# Designing a minibinder for a Helicobacter DUF177 domain-containing protein

This site on a Helicobacter DUF177 domain-containing protein poses a mixed chemical problem. An exposed strand offers backbone hydrogen bonds, while acidic side chains lie among hydrophobic ones along that strand and a neighbouring helix. A 64-residue minibinder must accommodate both. Every structure and outcome here is computed, and none is measured.

Target sequence: MRIAFRKVYSGPKEIHCELDVDSSYIDEHEKAFLSGNIERVSPKLVKFQGKLYAKLELICVKSGEPFYKVIEQDLTLYFSDGIWNIQSQTLAIESLDVIEFFDGFIDFDFVLKSEIESIRLDYNVKE

Starting binder: PPPKKKTIRIRIYLPIYAEDKNGEIRKAKLIIETIYDDDDDGYEYLIYIFFDDEVRIILLLKIN

Modelled complex:
Amino acid sequence: MRIAFRKVYSGPKEIHCELDVDSSYIDEHEKAFLSGNIERVSPKLVKFQGKLYAKLELICVKSGEPFYKVIEQDLTLYFSDGIWNIQSQTLAIESLDVIEFFDGFIDFDFVLKSEIESIRLDYNVKE
Amino acid sequence: PPPKKKTIRIRIYLPIYAEDKNGEIRKAKLIIETIYDDDDDGYEYLIYIFFDDEVRIILLLKIN
């Protein structure tokens, strides 16, 4: 799912992106999707605000054994067409997550894949 | 946790052509991920390549 950056307007627009089993990033027992709203916050910045859902097979770092986990989290992302000038940031927040892209498109399929890989590479322990 | 911590994550998505696991040159995305954590005054770098059907980790580095 790809959206042209310059076609994102200031009013919120609903988006939903789900990985297909055929993508090879998830198997038939896994699931992952992004769901939320995207809107322009400045000429150079677009905001996504929503939720990440993932049911993934992970590897326990203590035992080496596979286990399934459901991850549900709020997700706020900013998109910049080109380099983002962090020194101009005025938001008083604890964290900032910015994606810089250079081909004029926001590709939510790759965003979702990137989030999944970050989870897989994390410190996962079967509880 | 009480600390006023600022964590900044910048991810760069670059379209590239790269050799896959079978030796074929295909379209891919190069992901360069930088995380700054002002609590540790440290940087984390993650570089990887996405193909449609595979991910290849190139670098995972943590600097304090």

Each variant mutates the incumbent, the best binder so far, and is compared with it.

## 1. p.Lys6Tyr

Binder Lys6, in a loop, grazes target Ile93 and Glu94. What is the predicted impact of p.Lys6Tyr on binding strength?

It is essentially unaffected, and the incumbent stays. The ring rests against target Glu94, while binder Lys29 loses its salt bridge to target Asp103. The changes may offset each other.

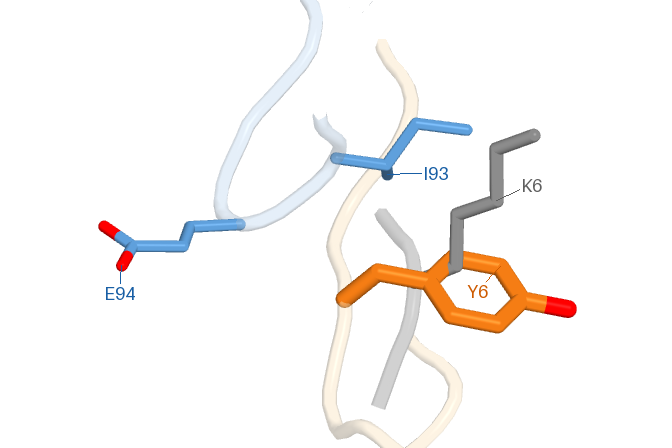
The p.Lys6Tyr site beside target Ile93 and Glu94, with the old side chain gray, the new one orange and target residues blue. In every panel, a dashed line is a polar contact in that particular model; the discussion ignores those that don't recur across predictions.

## 2. p.Phe50Leu

Binder Phe50, on strand 3, touches target Tyr25 and the helix residues Phe110, Lys113, Ser114 and Glu117. What happens to predicted binding with p.Phe50Leu?

It improves, making this the incumbent. Leucine keeps all those partners except Glu117. A smaller hydrophobic side chain probably fits more comfortably against the helix.

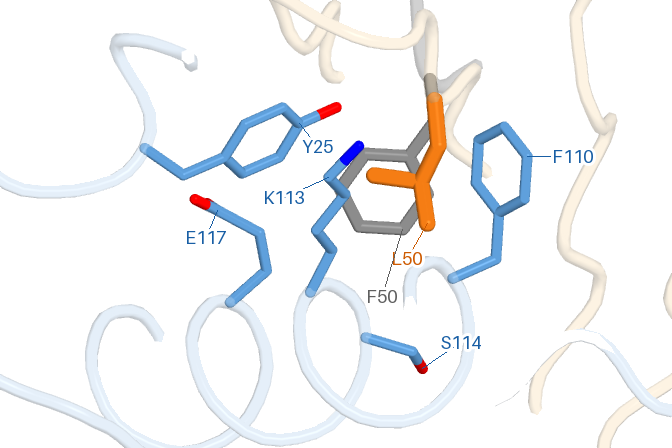
The p.Phe50Leu site with target Tyr25, Phe110, Lys113, Ser114 and Glu117.

## 3. p.Glu54Arg

Binder Glu54, on strand 4, hydrogen-bonds to target Tyr25 through its backbone. Should p.Glu54Arg be considered a gain-of-binding variant?

No, it is predicted to lose binding and is dropped. Arginine only brushes Tyr25, and binder Phe51 and Val55 lose their contacts with that residue. Binder Asp52 gains a salt bridge to target Lys113, but the charge reversal seems to unsettle this corner.

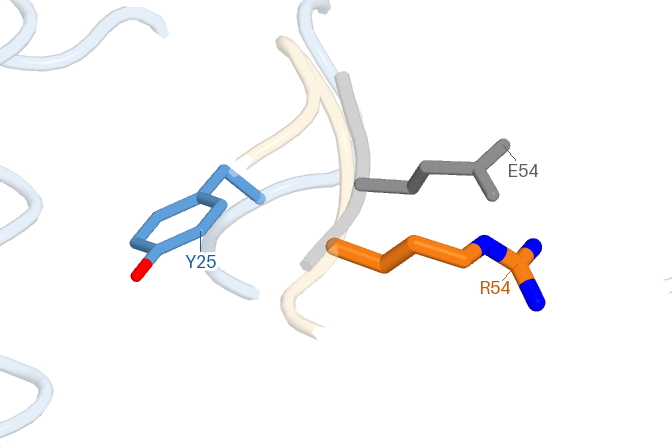
The p.Glu54Arg site with target Tyr25.

## 4. p.Tyr13Phe

Binder Tyr13, on strand 1, lies among target Ile99, Phe101, Phe110 and Val111, hydrogen-bonds to Ser114 and pairs with the Glu100 backbone. Does binding get worse or better with p.Tyr13Phe?

Better, by prediction, so this becomes the incumbent. Phenylalanine keeps the hydrophobic partners and backbone pairing, and now simply touches Ser114. In such a nonpolar pocket, burying a hydroxyl may cost more than its hydrogen bond repays.

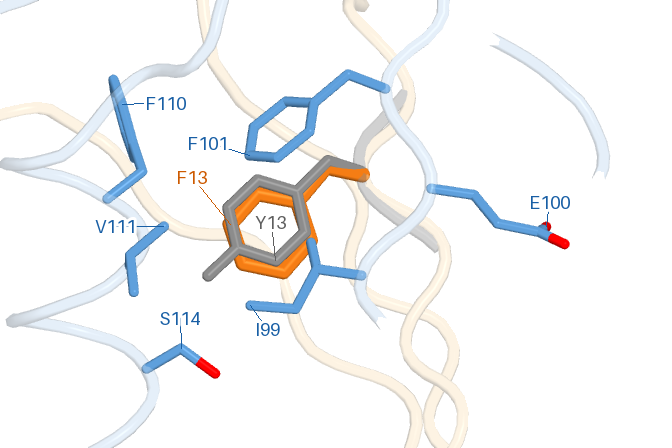
The p.Tyr13Phe site with target Ile99, Glu100, Phe101, Phe110, Val111 and Ser114.

## 5. p.Pro3Tyr, p.Ile12Phe, p.Leu14Glu and p.Glu54Val

Binder Ile12 and Leu14 flank target Phe102, Glu54 skims target Tyr25, and Pro3 has no lasting partner. How do these four mutations affect predicted binding strength?

It falls sharply, and the variant is discarded. No reliable bound arrangement emerges, so its contacts cannot be read. Placing a charge beside Phe102 on an acidic surface is one possible cause, but no mutation is isolated.

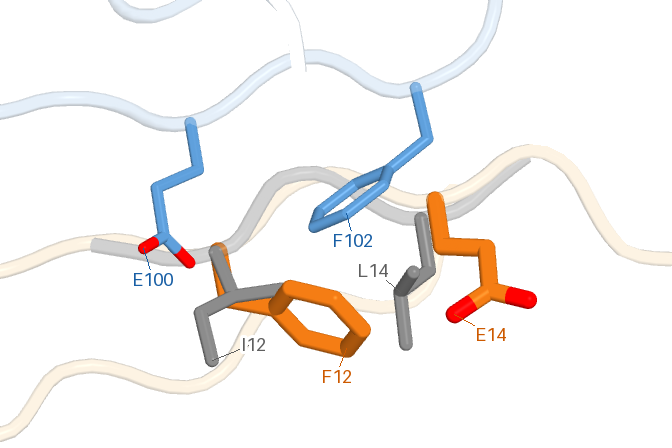
The p.Ile12Phe and p.Leu14Glu sites with target Glu100 and Phe102.

## 6. p.Ile8Val, p.Ile10Leu and p.Asp52Asn

Binder Ile8 rests on target Leu96, Ile10 grazes target Ile86, Val98 and Glu100, and the Asp52 backbone hydrogen-bonds to target Lys113. What happens to binding with these three mutations?

The prediction is roughly unchanged, so the incumbent stays. Val8 loosens against Leu96, Leu10 settles against Val98 and Glu100, and Asn52 adds a hydrogen bond to Lys113. Small gains and losses plausibly cancel.

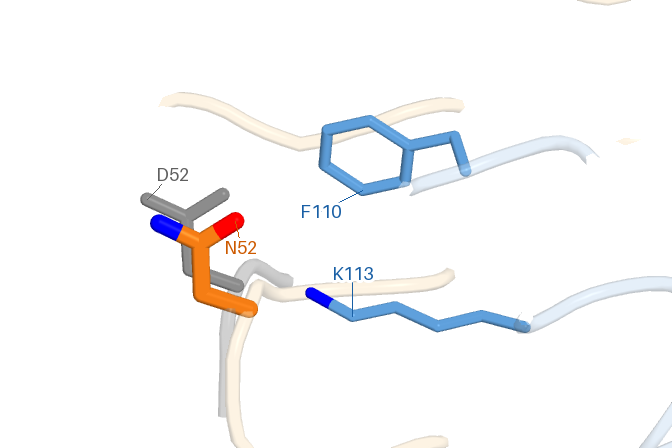
The p.Asp52Asn site with target Phe110 and Lys113.

## 7. p.Lys6Tyr, p.Thr7Lys, p.Lys29Tyr and p.Asp52Ile

Binder Lys6 is now free, and Thr7 pairs with the target Leu96 backbone. Binder Lys29, on strand 2, touches target Phe110 and forms salt bridges with Asp103 and Asp107, while binder Asp52 bonds to target Lys113. Is this a gain-of-binding variant?

Yes, it gains predicted binding and becomes the incumbent. Tyr29 lies against target Phe101, Asp107 and Phe110, and Ile52 meets target Asp109. Lys7 preserves the backbone pairing, and Tyr6 skims target Ser95. Better coverage of the aromatic patch may outweigh the lost salt bridges, though the credit belongs to the set.

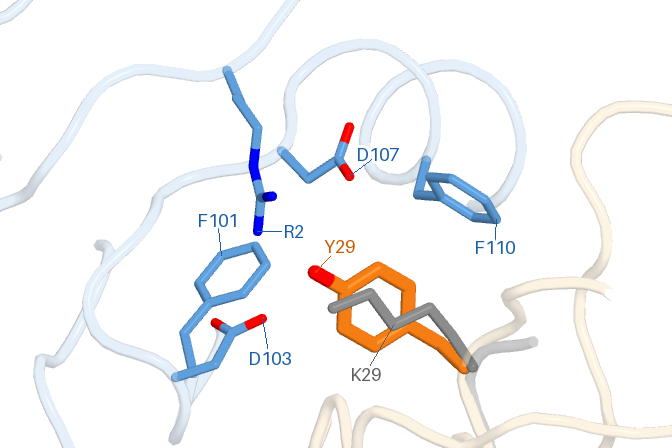
The p.Lys29Tyr site with target Arg2, Phe101, Asp103, Asp107 and Phe110.

## 8. p.Lys5Arg, p.Arg11Tyr and p.Glu54Asp

Binder Arg11, on strand 1, forms salt bridges with target Asp97 and Glu115, hydrogen-bonds to Ser114 and touches Ile99. Binder Lys5 is free, and the Glu54 backbone bonds to target Lys113. Is binding worse or better with these mutations?

Much worse, by prediction, and the set is rejected. Tyr11 keeps the backbone pairing and Ile99 contact but loses both salt bridges and the Ser114 bond. Arg5 and Asp54 make only glancing contacts. The missing charge at 11 is a likely contributor.

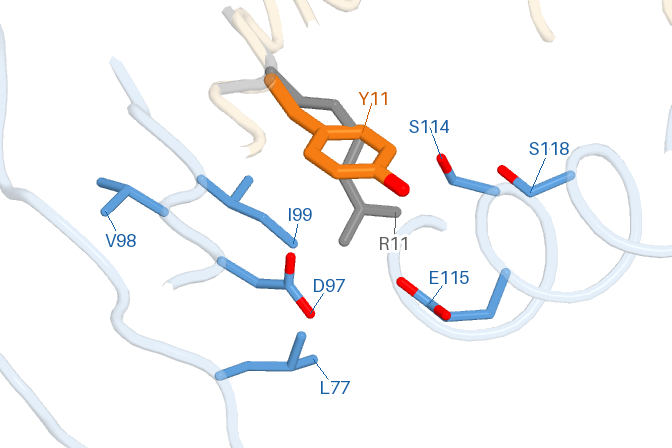
The p.Arg11Tyr site with target Leu77, Asp97, Val98, Ile99, Ser114, Glu115 and Ser118.

## 9. p.Pro1Asn, p.Ile12Gln and p.Leu60Phe

Binder Ile12 leans on target Phe102, while Pro1 and Leu60 have no lasting target partners. What is the impact of these mutations on binding strength?

It is predicted to increase, giving a new incumbent. Gln12 keeps Phe102 and hydrogen-bonds to target Glu100, and binder Tyr29 gains a bond to target Asp107. Glutamine seems suited to a spot between a ring and an acid. Asn1 and Phe60 stay off the target, but could contribute indirectly.

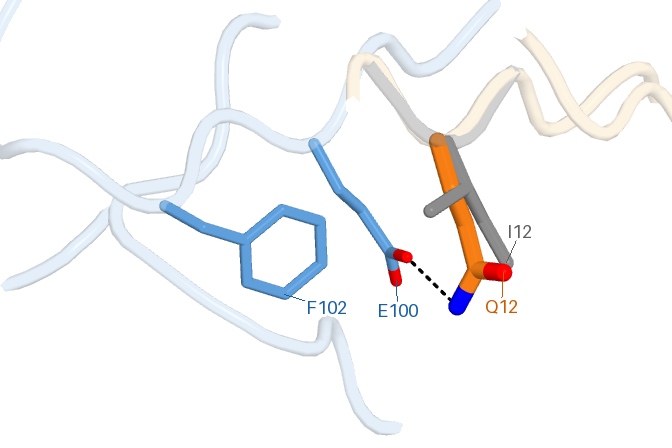
The p.Ile12Gln site with target Glu100 and Phe102.

## 10. p.Lys4Pro, p.Leu46Ile and p.Ile49Tyr

On strand 3, binder Leu46 brushes target Leu121. Binder Ile49 and the loop residue Lys4 make no persistent contact. What happens to predicted binding with these mutations?

It gets much weaker, and the incumbent stays. Pro4 and Ile46 have no partners, and Tyr49 grazes target Glu117. Despite new salt bridges elsewhere, binder Tyr48 loses its bond to target Ser114, and binder Leu50 leaves target Lys113 and Ser114. This suggests that strand 3 shifts against the helix.

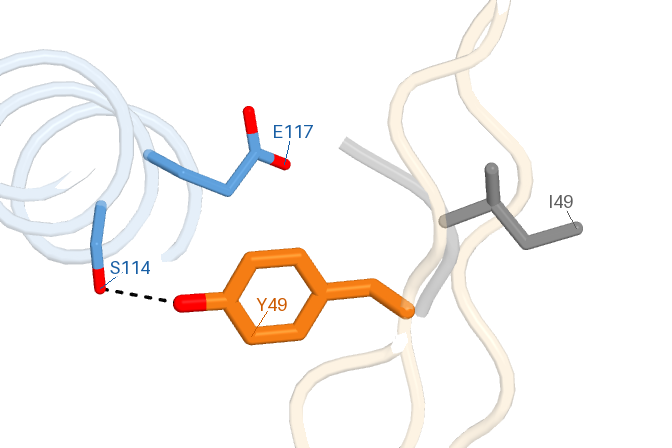
The p.Ile49Tyr site with target Ser114 and Glu117.

## 11. p.Lys27Pro, p.Ile49Tyr and p.Ile58Leu

Binder Lys27 sits near the similarly charged target Arg2, while Ile49 and Ile58 do not engage the target. Should this count as a gain-of-binding variant?

No, it loses much of its predicted binding and is dropped. The like-charge pairing disappears and Leu58 reaches target Glu117 and Leu121, but binder Leu50 loses target Phe110 and Lys113. Proline within a strand, or the bulky Tyr49 shared with variant 10, could distort the binder's sheet.

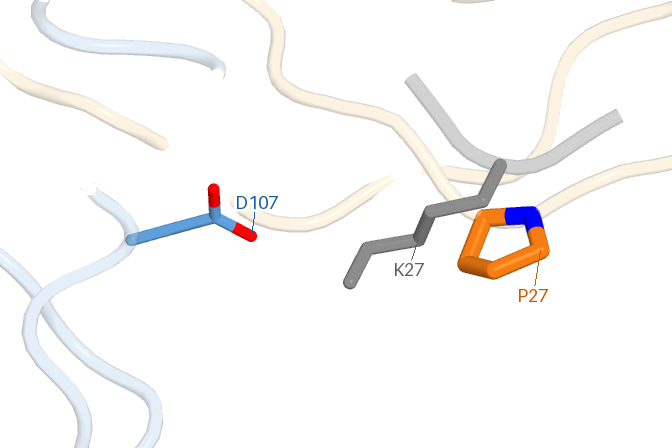
The p.Lys27Pro site with target Asp107.

## 12. p.Lys4Pro

Binder Lys4 lies in the opening loop without a regular partner. Does binding get worse or better with p.Lys4Pro alone?

Most likely neither, according to the prediction, and the incumbent stays. Proline makes no lasting contact either. This points to the strand 3 mutations as the trouble in variant 10.

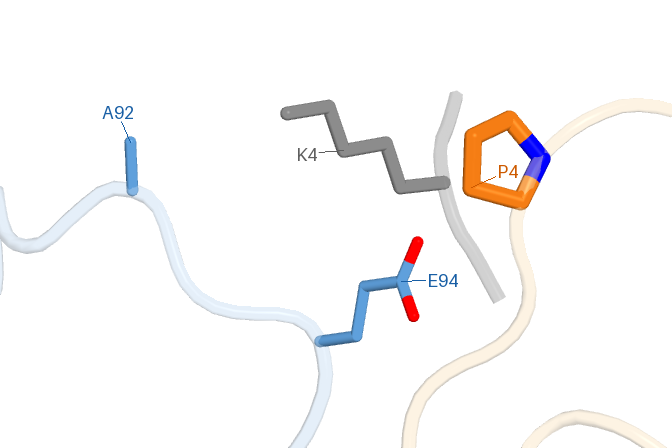
The p.Lys4Pro site with target Ala92 and Glu94.

## 13. p.Leu14Ile, p.Ile16Val and p.Gly42Ser

Binder Leu14 touches target Phe102, while Ile16 and Gly42 lie outside the interface. How do these mutations affect binding strength?

It is predicted to hold level, and they are not kept. Ile14 still meets Phe102, and the other two remain uninvolved, so the interface chemistry appears preserved.

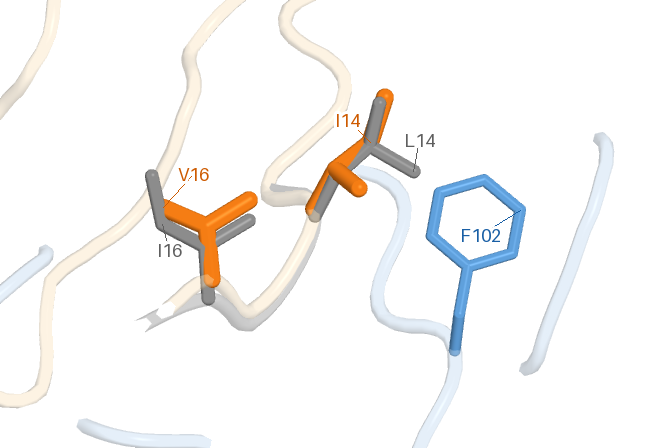
The p.Leu14Ile and p.Ile16Val sites with target Phe102.

## 14. p.Asp37Phe

Binder Asp37, on strand 2, is away from the target. What happens to predicted binding with p.Asp37Phe?

Very little, so the incumbent stays. The ring finds no partner, which probably explains the result. Elsewhere, binder Tyr6 trades contact with target Glu94 for a hydrogen bond to Asp97.

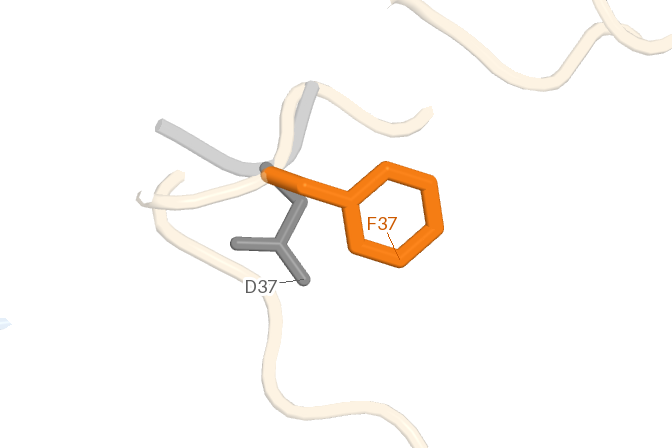
The p.Asp37Phe site, with no target residue near enough to draw.

## 15. p.Asp38Ser

Binder Asp38 occupies a loop clear of the target. Is p.Asp38Ser a gain-of-binding variant?

No, its predicted effect is neutral, and it is not adopted. Serine is equally uninvolved, and this charge seems too remote to matter.

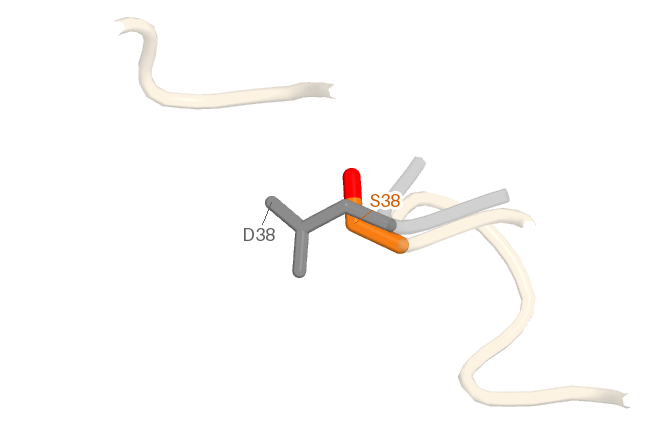
The p.Asp38Ser site, with no target residue in drawing range.

## 16. p.Phe51Ile

Binder Phe51, on strand 3, only skims target Phe110 and Lys113. Does binding get worse or better with p.Phe51Ile?

The prediction is far worse, and the mutation is rejected. Isoleucine makes no lasting contact, binder Ile52 leaves target Leu19, and binder Tyr29 switches its hydrogen bond from target Asp107 to Asp103. These contacts hardly explain so large a loss; the ring may brace the binder's own structure.

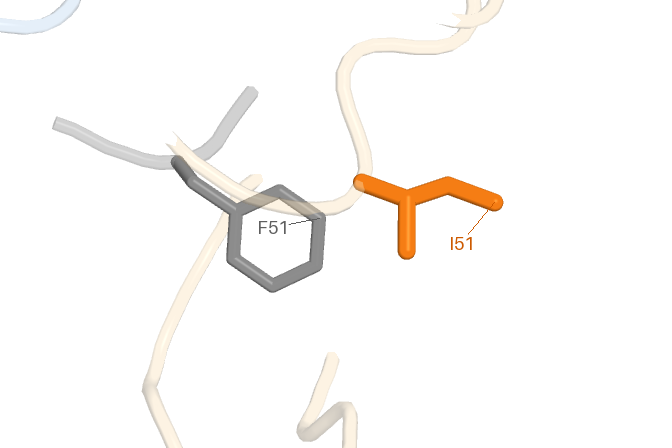
The p.Phe51Ile site, with the old binder laid onto the new pose and no target residue near enough to draw.

## 17. p.Arg11Lys, p.Lys27Gln, p.Leu50Phe and p.Glu54Gln

Binder Arg11 bridges target Asp97 and Glu115, Lys27 sits near target Arg2, Leu50 rests on the target helix, and Glu54 grazes target Lys113. What is the predicted impact of these mutations?

Binding strength drops steeply, and the incumbent stays. Lys11 keeps Glu115 and bonds to target Ser114 and Ser118, but loses Asp97 and Ile99. Phe50 leaves the helix, Gln27 bonds to target Asp103, and Gln54 brushes target Asp22. The changes at 11 and 50 are both plausible causes, the latter consistent with variant 2.

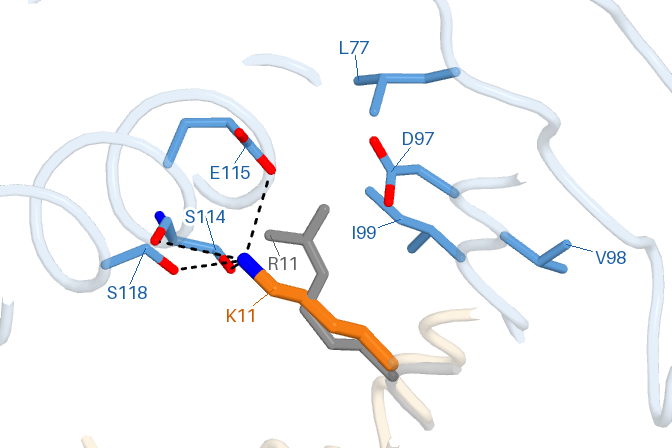
The p.Arg11Lys site with target Leu77, Asp97, Val98, Ile99, Ser114, Glu115 and Ser118.

## 18. p.Arg11Met

Binder Arg11 links target Asp97, Ser114 and Glu115 while lying over Ile99. What happens to predicted binding with p.Arg11Met?

It gets far weaker, and the variant is discarded. Methionine retains Ile99 and the backbone pairing but loses the salt bridges and Ser114 bond. Binder Arg9 also loses its bond to target Ser118. This lone mutation suggests that arginine's charged, branched tip, able to span both acids, is what matters, as variants 8 and 17 imply.

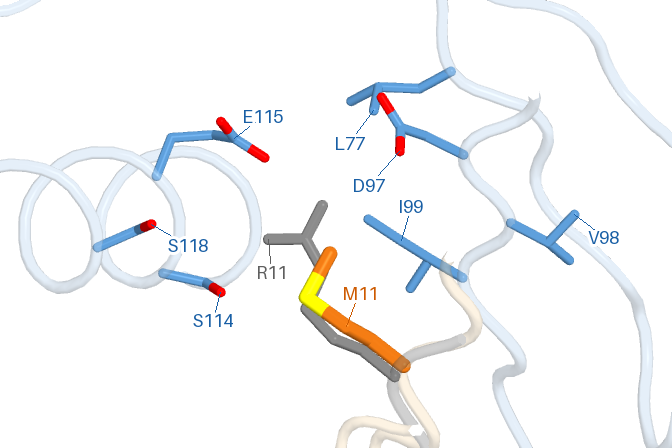
The p.Arg11Met site with target Leu77, Asp97, Val98, Ile99, Ser114, Glu115 and Ser118.

## 19. p.Leu14Ile

Binder Leu14 rests against target Phe102. Should p.Leu14Ile alone be considered a gain-of-binding variant?

No, predicted binding is about the same, and the incumbent stays. Isoleucine keeps the contact, suggesting that either hydrophobic shape serves.

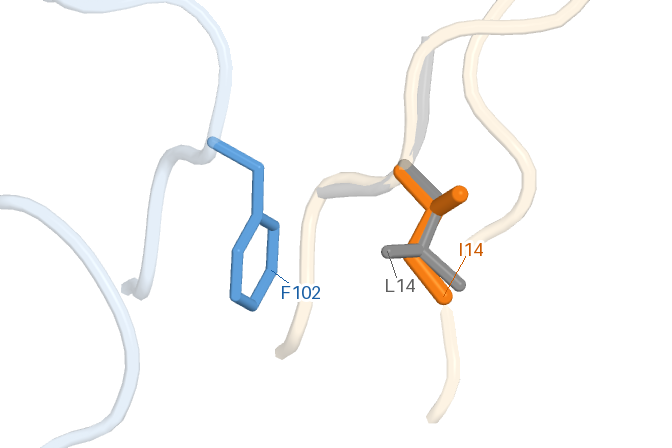
The p.Leu14Ile site with target Phe102.

## What this target wants from a binder

The best design is variant 9, predicted to bind far better than the start, with a confidently modelled interface. It carries p.Pro1Asn, p.Lys6Tyr, p.Thr7Lys, p.Ile12Gln, p.Tyr13Phe, p.Lys29Tyr, p.Phe50Leu, p.Asp52Ile and p.Leu60Phe.

Final binder: NPPKKYKIRIRQFLPIYAEDKNGEIRKAYLIIETIYDDDDDGYEYLIYILFIDEVRIILFLKIN

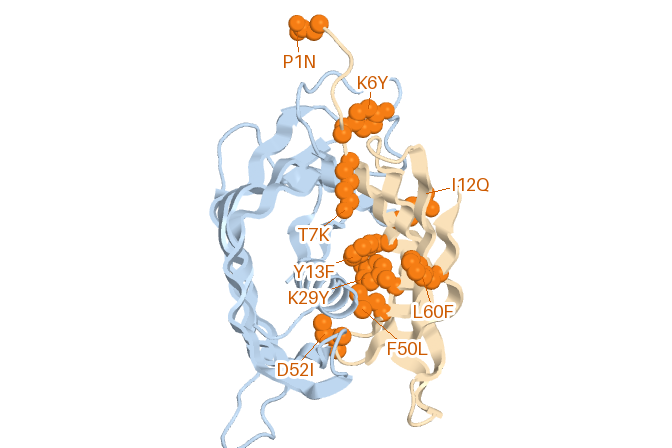
The final complex, with the target pale blue, the binder pale orange and side chains that differ from the start as orange spheres.

The predictions favor a binder strand whose residues 7, 9, 11 and 13 pair with the target backbone from Glu94 to Glu100. Binder Arg11, accompanied by Arg9, meets target Asp97 and Glu115. Position 13 prefers phenylalanine in the hydrophobic pocket, and position 50 prefers leucine against the helix, where binder Tyr48 bonds to target Ser114. Leucine or isoleucine at 14 suits target Phe102. Binder Gln12, Tyr29 and Ile52 also fit their surroundings, though each is supported only in combination.

The predictions disfavor replacing binder Arg11, putting isoleucine at 51 or putting arginine at 54. Tyrosine at 49, proline at 27 and glutamate at 14 are suspect, but appear only alongside other mutations. The single changes at binder positions 4, 37 and 38 offer no predicted gain.